# Fitting a nanobody to a helix and loop of HslJ

## The starting interface

The target was the heat shock protein HslJ from Pseudoalteromonas, possibly one domain of it. The binder was a nanobody, a single antibody domain that makes contact mainly through three loops, CDR1, CDR2 and CDR3. Every structure and binding outcome here was computed, not measured, and may be wrong. Residues are numbered sequentially along each chain shown.

Target sequence: MALSGCISTGKVDTEALKYSAWQLQSINGQNITQLQSDAGLGEKPIDIRFIDALQVNGFAGCNRFFGEGEIVEGQLKVKNLGMTRKYCGEEIAQVESQLINQLQIGVLLEVNANKLTLKGKPQFSFIKQ

Starting design: QVQLQESGGGLVQPGGSLRLSCAASGFTRPPYIMGWFRQAPGKEREFVAASNTLIDSTNYADSVKGRFTISTDNAKNTVYLQMNSLNSGDTAVYYCAARHSLRGSSAYEESYDYWGQGTQVTVSS

Here is the predicted structure of the unmutated complex.
């Protein structure tokens, strides 16, 4: 374990997640910065934000989402997940659906000071804002 | 200068199999979507299959579901179309297509930025 205040692999420090914001950087190791521009998302990156009591909100590519986060055995699950219902095209809808499904079912979470990873299929990696 | 080059076409008997390849070159980064379309004589070009390599998802035209399989080799920037149980209705020129944009639909040819020259598949009795 790191003693310098960094979160290492293994146990998730839920206090370190409170009031944090994470912007999507890659999917299955593929950098998506150009993807966001190519997809016409422009100024709205995909992100996940945590507030107190691990309440969660964010932008999933087309729609905003919110819910009640919990971490059990290293897995992040967002209960009572709600989201807006816009349609932005088939391909973005698939990316959004995959992210939302992982959050609803529960997905192994890895987090350190700079990076948050949802270790599902596909794998989503975020960088701290 | 982006290029897509199809290969693997040819003459095959009904019920037979054929594997098409499409090698992509000249991309500064791999396209997220690669697909296959086909055009029979006197007909409009139609969607066959597409792969979203970003999330490992695939989509198929109803007429080929269960018979055709699209796959990719990201290390070689190559997409494949395995065609089984071929029939005369599959005779066409097969085109590879690619795009980076996630706007639009994989079934619409207008959504694709890059196209190959095509490879002929002929199914004859």
């Amino acid at each position: 374990m790191a003693l310098s205040g960094c979160i290492s692999t293994g146990k998730v420090d839920t206090e370190a997640l409170k009031y944090s914001a994470w912007q999507l950087q890659s999917i299955n190791g593929q950098n998506i910065t150009q993807l966001q521009s190519d997809a016409g998302l422009g100024e709205k990156p995909i992100d996940i934000r945590f507030i107190d009591a691990l309440q969660v909100n964010g932008f999933a590519g087309c729609n905003r989402f919110f819910g009640e986060g919990e971490i059990v055995e290293g897995q992040l699950k967002v209960k009572n997940l709600g989201m807006t219902r816009k349609y932005c095209g088939e391909e973005i809808a698939q990316v959004e659906s995959q992210l939302i499904n992982q959050l609803q079912i529960g997905v192994l979470l890895e987090v350190n000071a700079n990076k948050l990873t949802l270790k599902g299929k596909p794998q989503f990696s975020f960088i701290k804002q | 200068q982006v290029q897509l080059q199809e290969s693997g076409g040819g003459l095959v008997q009904p019920g037979g199999s054929l594997r098409l390849s499409c090698a992509a070159s000249g991309f500064t980064r791999p396209p997220y979507i690669m697909g296959w379309f086909r055009q029979a004589p006197g007909k409009e070009r139609e969607f066959v299959a597409a792969s979203n390599t970003l999330i490992d998802s695939t989509n198929y035209a109803d007429s080929v579901k269960g018979r055709f399989t699209i796959s990719t080799d990201n290390a070689k920037n190559t997409v494949y179309l395995q065609m089984n149980s071929l029939n005369s209705g599959d005779t066409a020129v097969y085109y590879c297509a690619a795009r980076h944009s996630l706007r639009g639909s994989s079934a619409y040819e207008e959504s694709y930025d890059y196209w190959g020259q095509g490879t002929q598949v002929t199914v004859s009795s």

The starting nanobody sat across a target loop (Asn28 to Leu35) and a neighboring helix (Glu90 to Gln98). From CDR1, binder Tyr32 packed against target Gln30 and Leu35, and Arg29 formed a salt bridge with target Asp38. From CDR2, Leu54 rested on target Ile27, Gln30 and Leu35, while Ile55 covered target Gln94 and Pro122. From CDR3, Arg99 paired with target Glu91, and Leu102 packed against target Leu35, Glu91 and Ile92. Each step below changed the parent sequence, meaning the best design so far.

## CDR1 and CDR2 beside target Asn28 and Gln94

Step 1 combined Y32S, I55E and D56G. In the parent sequence, Tyr32 also hydrogen-bonded to the backbone of target Asn31, Ile55 packed on target Gln94 and Pro122, and Asp56 hydrogen-bonded to target Asn28. Computed binding went down, and the parent sequence stayed. The model gave no reliable placement for the new residues. Serine offers far less surface than tyrosine, which may have contributed, but the three effects cannot be separated.

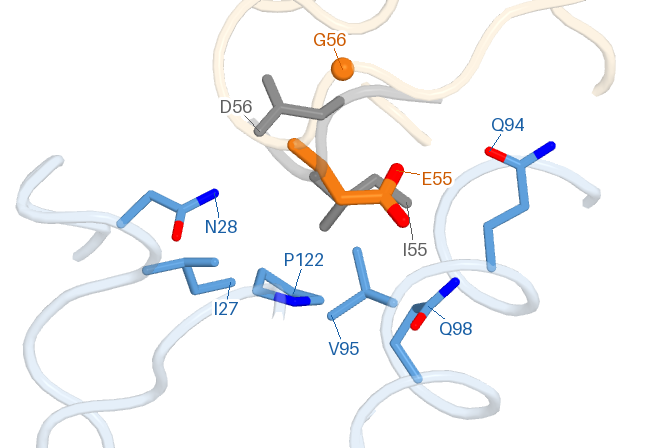
I55E and D56G, laid onto the earlier design's pose, near target Asn28, Gln94 and Pro122; the old side chains are gray, the new ones orange and the target's residues blue. Dashes in these pictures mark polar contacts in a single prediction; the text counts only contacts that most of the models share.

Step 2 paired L54F with I55K. Leu54 had packed on target Ile27, Gln30 and Leu35, with its backbone hydrogen-bonded to target Asn28; Ile55 had covered target Gln94 and Pro122. The double variant was inferior by the score, so neither replacement was kept. Its pose was too uncertain to read contacts from. One possible factor is that lysine put a charge where a greasy side chain had been.

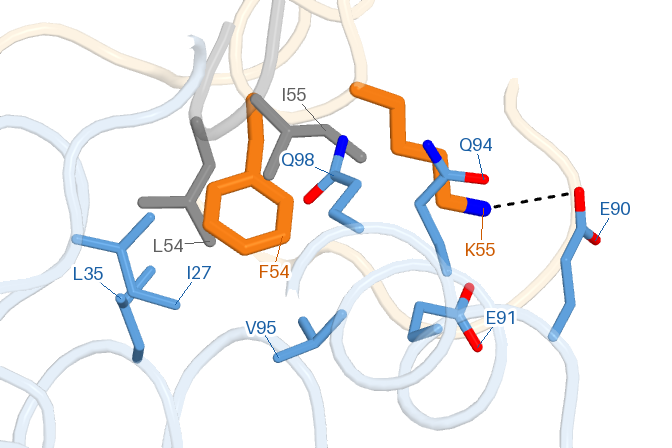
L54F and I55K near target Ile27, Leu35, Gln94 and Val95.

Step 3 joined D56Y in CDR2 to S105R in CDR3. Asp56 had hydrogen-bonded to target Asn28, and Ser105 to target Glu90. Computed binding hardly moved, and the parent sequence was retained. Tyr56 now packed on target Asn28, while Arg105 made only slight contact with target Glu90 and Glu91. The backbone of Ser106 gained a hydrogen bond to target Glu90, but Leu54 lost its packing on target Leu35. These gains and losses may have roughly canceled.

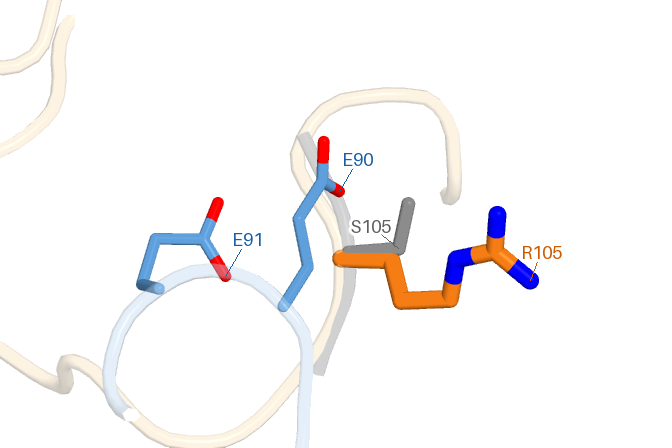
S105R near target Glu90 and Glu91.

## CDR3 and its neighbors

Step 4 brought together Y32F, S101Y and S105T. Tyr32 had its packing and its hydrogen bond to the backbone of target Asn31, Ser101 lay loosely near target Asp38, and Ser105 hydrogen-bonded to target Glu90. The triple variant scored below the parent sequence, which was kept. No trustworthy contacts emerged for the replacements. Phenylalanine lacks tyrosine's hydroxyl and so cannot make that side-chain hydrogen bond, a plausible part of the loss.

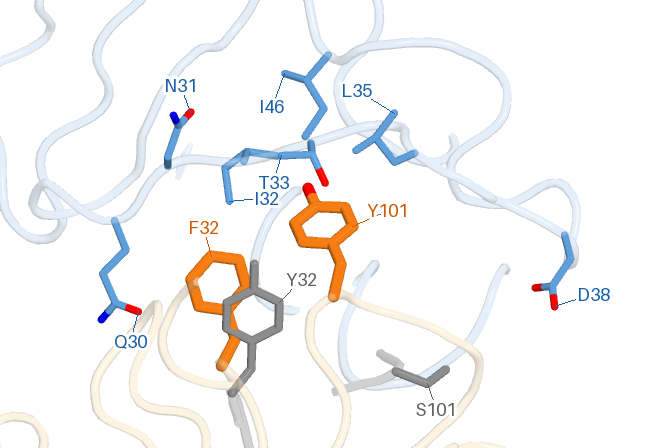
Y32F and S101Y near target Gln30, Asn31, Leu35 and Asp38.

Step 5 made D56P, R99K and R103S together. Asp56 had bonded to target Asn28, Arg99 had formed a salt bridge with target Glu91, and Arg103 had packed on target Ala39. Computed binding fell, leaving the parent sequence in place. The new side chains could not be positioned with confidence. Proline and serine each removed a side chain that had been in contact, but nothing in the predicted contacts shows which change mattered.

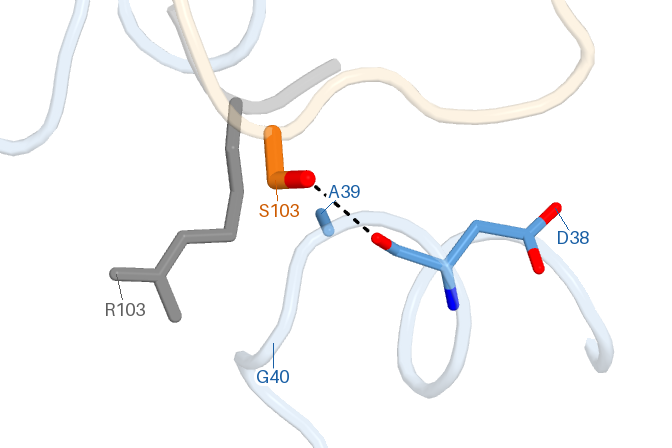
R103S near target Asp38, Ala39 and Gly40.

Step 6 tested L54F alone. Leu54 was the CDR2 residue packed on target Ile27, Gln30 and Leu35. By the score the variant was inferior, and leucine stayed. Phe54 had no dependable pose. Since this was a single replacement, the loss belongs to it; the larger, rigid ring may not have fitted the space that leucine filled.

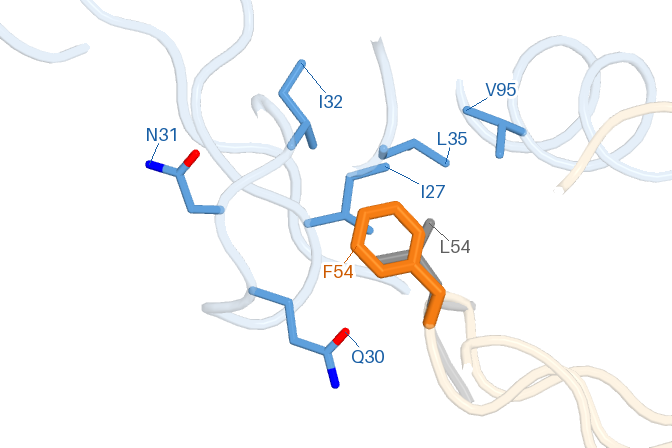
L54F near target Ile27, Gln30, Leu35 and Val95.

Step 7 combined R103Y and S106W. Arg103 had packed on target Ala39, and the backbone of Ser106 had hydrogen-bonded to target Glu91. Computed binding dropped, and the parent sequence carried on unchanged. Neither aromatic residue was placed reliably. Tryptophan is much larger than serine and may have crowded the loop, though the pair leaves the cause open.

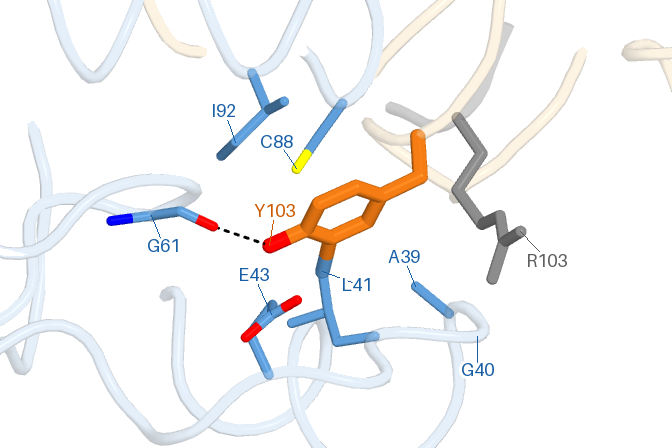
R103Y near target Ala39, Gly61, Cys88 and Ile92.

## CDR1 and Leu54 over the target's Gln30 to Leu35 loop

Step 8 was Y32R on its own. Tyr32 had packed on target Gln30 and Leu35 and hydrogen-bonded to the backbone of target Asn31. The variant ranked below the parent sequence, which kept its tyrosine. Arg32 had no settled position in the model. A charged, flexible chain is probably a poorer partner than an aromatic ring for target Leu35.

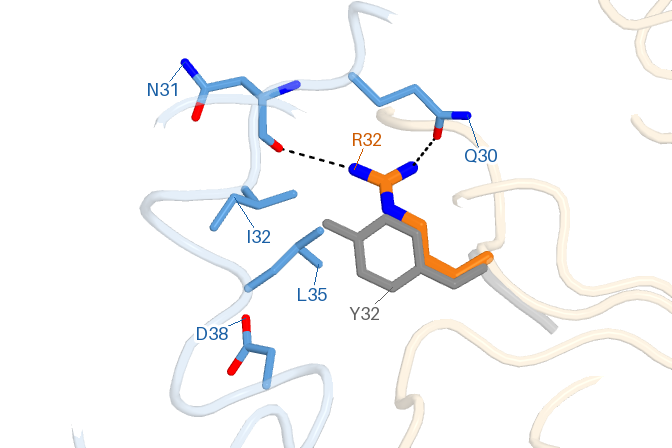
Y32R near target Gln30, Asn31, Leu35 and Asp38.

Step 9 was L54I, a change of shape with little change in greasiness. Leu54 had touched target Ile27, Gln30 and Leu35. Computed binding stayed about level, so the parent sequence was not replaced. Ile54 still packed on target Ile27 and Gln30 and kept the backbone hydrogen bond to target Asn28, but no longer reached target Leu35. Similar size and polarity likely explain the small effect.

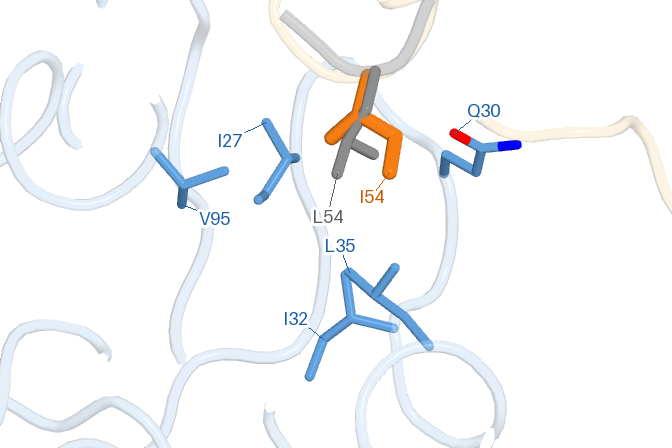
L54I near target Ile27, Gln30 and Leu35.

Step 10 introduced three aromatic residues: Y32W, I33Y and H100Y. Tyr32 had its usual contacts with the target loop, Ile33 lay lightly against target Glu91, and His100 came near target Leu35 and Asp38. The outcome was a decline in computed binding, and none of the three was retained. Their positions were not resolved with confidence. Added bulk in a filled region is one possible cause, but no single residue can be blamed.

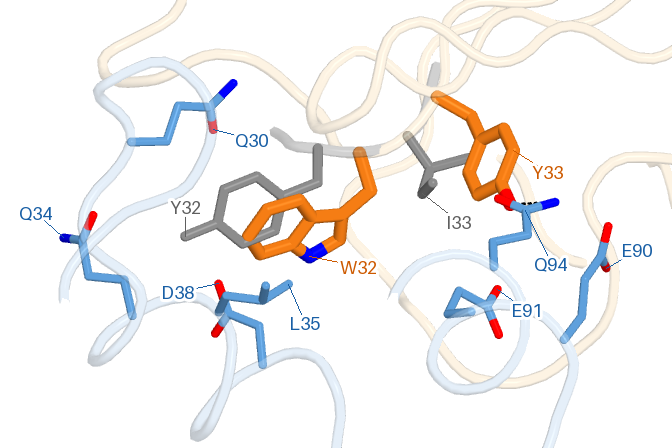
Y32W and I33Y near target Gln30, Leu35, Glu91 and Gln94.

Step 11 combined Y32F, L54T and D56S. The old residues had supplied the tyrosine's hydrogen bond to the backbone of target Asn31, the leucine's packing on target Ile27, Gln30 and Leu35, and the aspartate's bond to target Asn28. The variant was inferior by the score and was set aside. Its contacts could not be read. Threonine is smaller and more polar than leucine, which may have weakened the greasy packing.

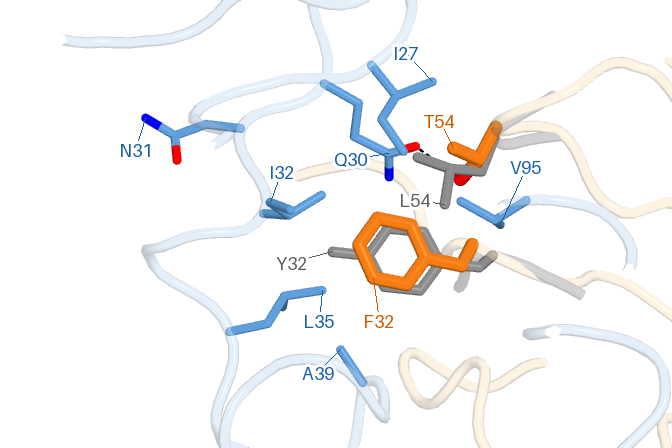
L54T and Y32F near target Ile27, Gln30, Asn31 and Leu35.

Step 12 paired R29M with L54E. Arg29 had packed on target Gln34 and formed a salt bridge with target Asp38; Leu54 had held its place against target Ile27, Gln30 and Leu35. Computed binding again went down, and the parent sequence remained. Neither new side chain had a reliable pose. Methionine cannot form the salt bridge, and glutamate brings charge to a greasy patch, so either could have contributed.

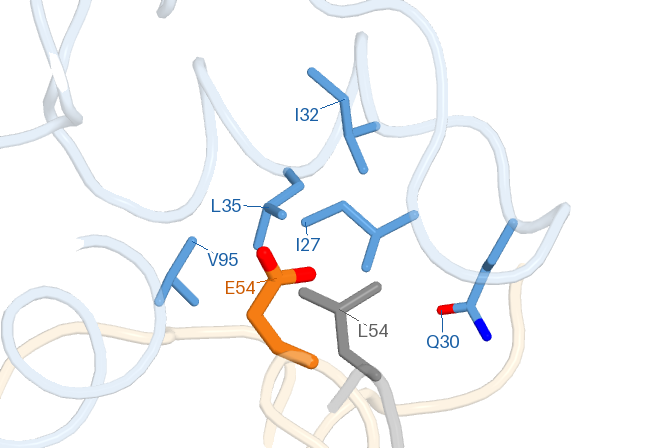
L54E, laid onto the earlier design's pose, near target Ile27, Gln30 and Leu35.

Step 13 made R29Q, S101Y and R103S. Arg29 had paired with target Asp38, Ser101 had sat loosely near that same residue, and Arg103 had packed on target Ala39. The score placed this variant below the parent sequence, which was kept. No firm contacts were predicted for the replacements. Two positive charges were lost close to target Asp38, a possible reason, though the contributions remain mixed.

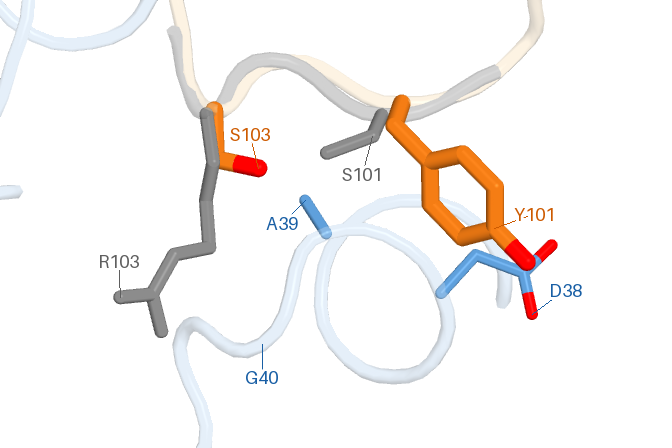
R103S and S101Y near target Asp38, Ala39 and Gly40.

## CDR2 against the target helix

Step 14 combined I55F and D56I. Ile55 had packed on target Gln94 and Pro122, and Asp56 had hydrogen-bonded to target Asn28. Computed binding was nearly unchanged, and the parent sequence stayed. The model did not settle on contacts for either residue, so they do not explain the result. Both replacements were at least greasy, in keeping with the surroundings of position 55.

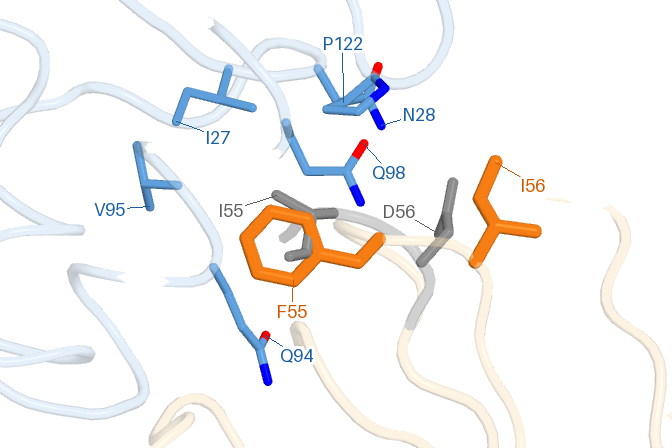
I55F and D56I near target Asn28, Gln94, Val95 and Pro122.

Step 15 joined N52F to S57T. Asn52 had made only slight contact with target Glu91 and Gln94, while Ser57 hydrogen-bonded to target Gln94. Computed binding rose by a large margin, and both replacements entered the parent sequence. Phe52 packed on target Glu91, Gln94 and Val95, and Thr57 kept the bond to target Gln94. Tyr32 gained contacts with target Asp38, while Asp56 lost its bond to target Asn28. The new aromatic surface on the helix is a likely source of the gain, although the two changes were not tested apart.

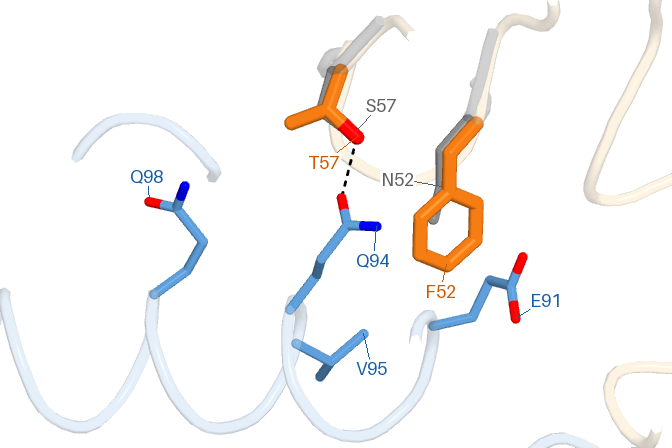
N52F and S57T near target Glu91, Gln94 and Val95.

Step 16 added T53S, N59K and R103Y. Thr53 had no steady target contact, Asn59 only grazed target Glu90, and Arg103 packed on target Ala39 and Gly40. The variant was superior by the score, and all three replacements were carried forward. The backbone of Ser53 hydrogen-bonded to target Gln30, Lys59 formed a salt bridge with target Glu90, and Tyr103 packed on target Cys88 and Ile92 while hydrogen-bonding to the backbone of target Gly61. Lysine's charge opposite glutamate is a probable contributor, but the step does not divide the credit.

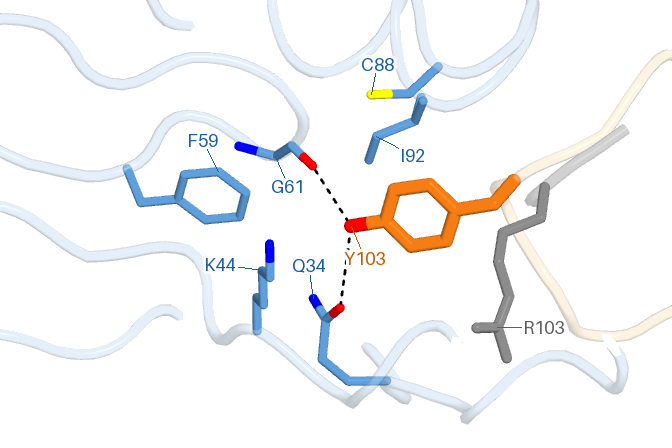
R103Y, with the old binder laid onto the new pose, near target Phe59, Gly61, Cys88 and Ile92.

## CDR3 at target Cys88 and CDR2 at target Gln94

Step 17 was Y103R, which returned arginine to this position in the new parent sequence. Tyr103 had contacted target Gly61, Cys88 and Ile92. Computed binding went down, and tyrosine was kept. Arg103 instead packed on target Gly40 and Cys88 and hydrogen-bonded to the backbone of target Gly40. Tyr32 also lost its hydrogen bond to the backbone of target Asn31. An aromatic ring probably suits target Ile92 better than a charged chain does.

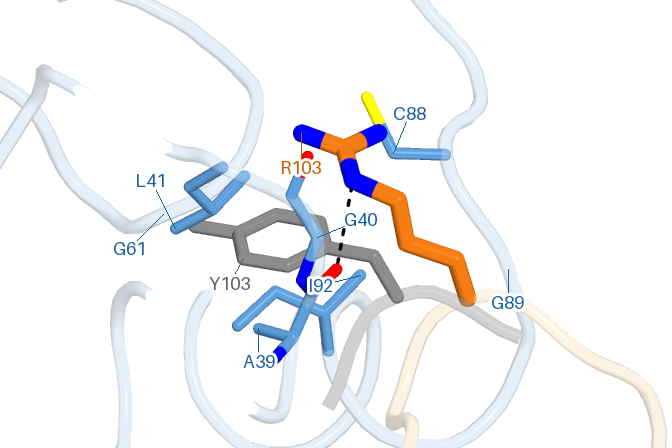
Y103R near target Gly40, Gly61, Cys88 and Ile92.

Step 18 was I55L alone. Ile55 had packed on target Gln94 and Pro122. Computed binding went up, and leucine joined the parent sequence. Leu55 kept both contacts and added target Val95, while Tyr32 gained packing on target Ile32. Leucine's different shape, with the same greasy character, may have let it cover slightly more of the helix.

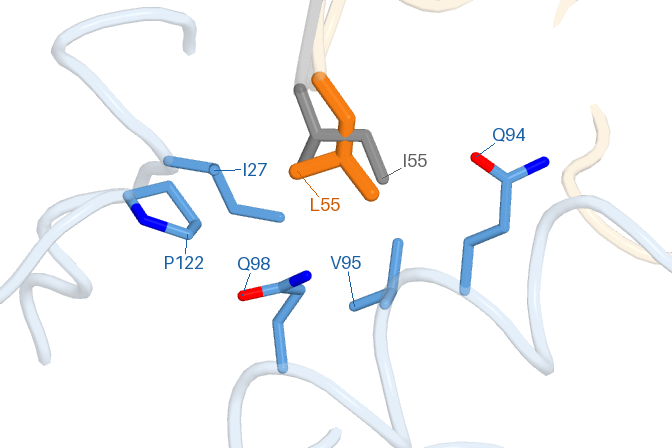
I55L near target Gln94, Val95 and Pro122.

## What this target wants from a binder

The best design overall was the product of step 18, predicted to bind far better than the start. It carried N52F, T53S, I55L, S57T, N59K and R103Y.

Final design: QVQLQESGGGLVQPGGSLRLSCAASGFTRPPYIMGWFRQAPGKEREFVAASFSLLDTTKYADSVKGRFTISTDNAKNTVYLQMNSLNSGDTAVYYCAARHSLYGSSAYEESYDYWGQGTQVTVSS

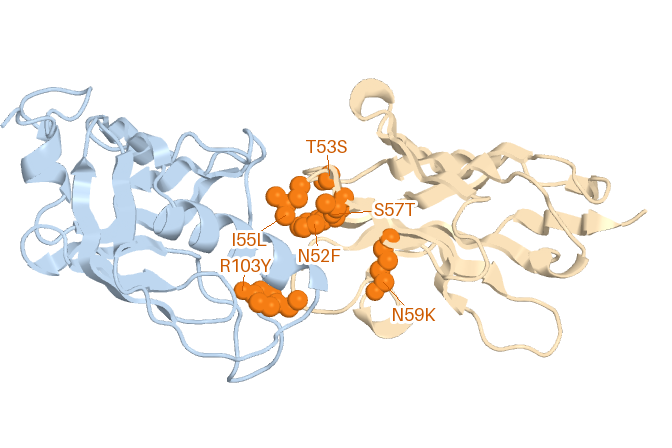
The whole final complex, with the target pale blue, the binder pale orange and the side chains that differ from the start shown as orange spheres.

The predictions favor a greasy CDR2 surface on the target helix. Phe52 covers target Glu91, Gln94 and Val95, and Leu55 covers target Gln94, Val95 and Pro122. At position 55, leucine beat isoleucine in a direct comparison; charged residues appeared only in losing combinations. Position 54 favors a medium-sized greasy residue: isoleucine was about equal to leucine, whereas phenylalanine alone was worse. Threonine and glutamate there also lost, but alongside other changes.

The target's acidic Glu90 and Glu91 suit positive partners, and the final model pairs them with Lys59 and Arg99. That is sound charge chemistry, though neither position was tested alone. Thr57 keeps a hydrogen bond to target Gln94, again without a separate test.

Tyrosine is favored at position 32, where it combines an aromatic ring with a hydrogen bond to the target loop's backbone. Arginine alone was worse, and serine, phenylalanine and tryptophan lost only in company. Tyrosine is also favored at position 103, against target Gly61, Cys88 and Ile92, but context matters: it lost beside S106W in the original parent sequence, then outscored arginine once the later CDR2 changes were present.

Position 56 appears more tolerant, since tyrosine and isoleucine each came through in pairs with little change. The main things to avoid are a bulky ring at position 54 and arginine at positions 32 or 103. Charge at position 55 is a more tentative warning.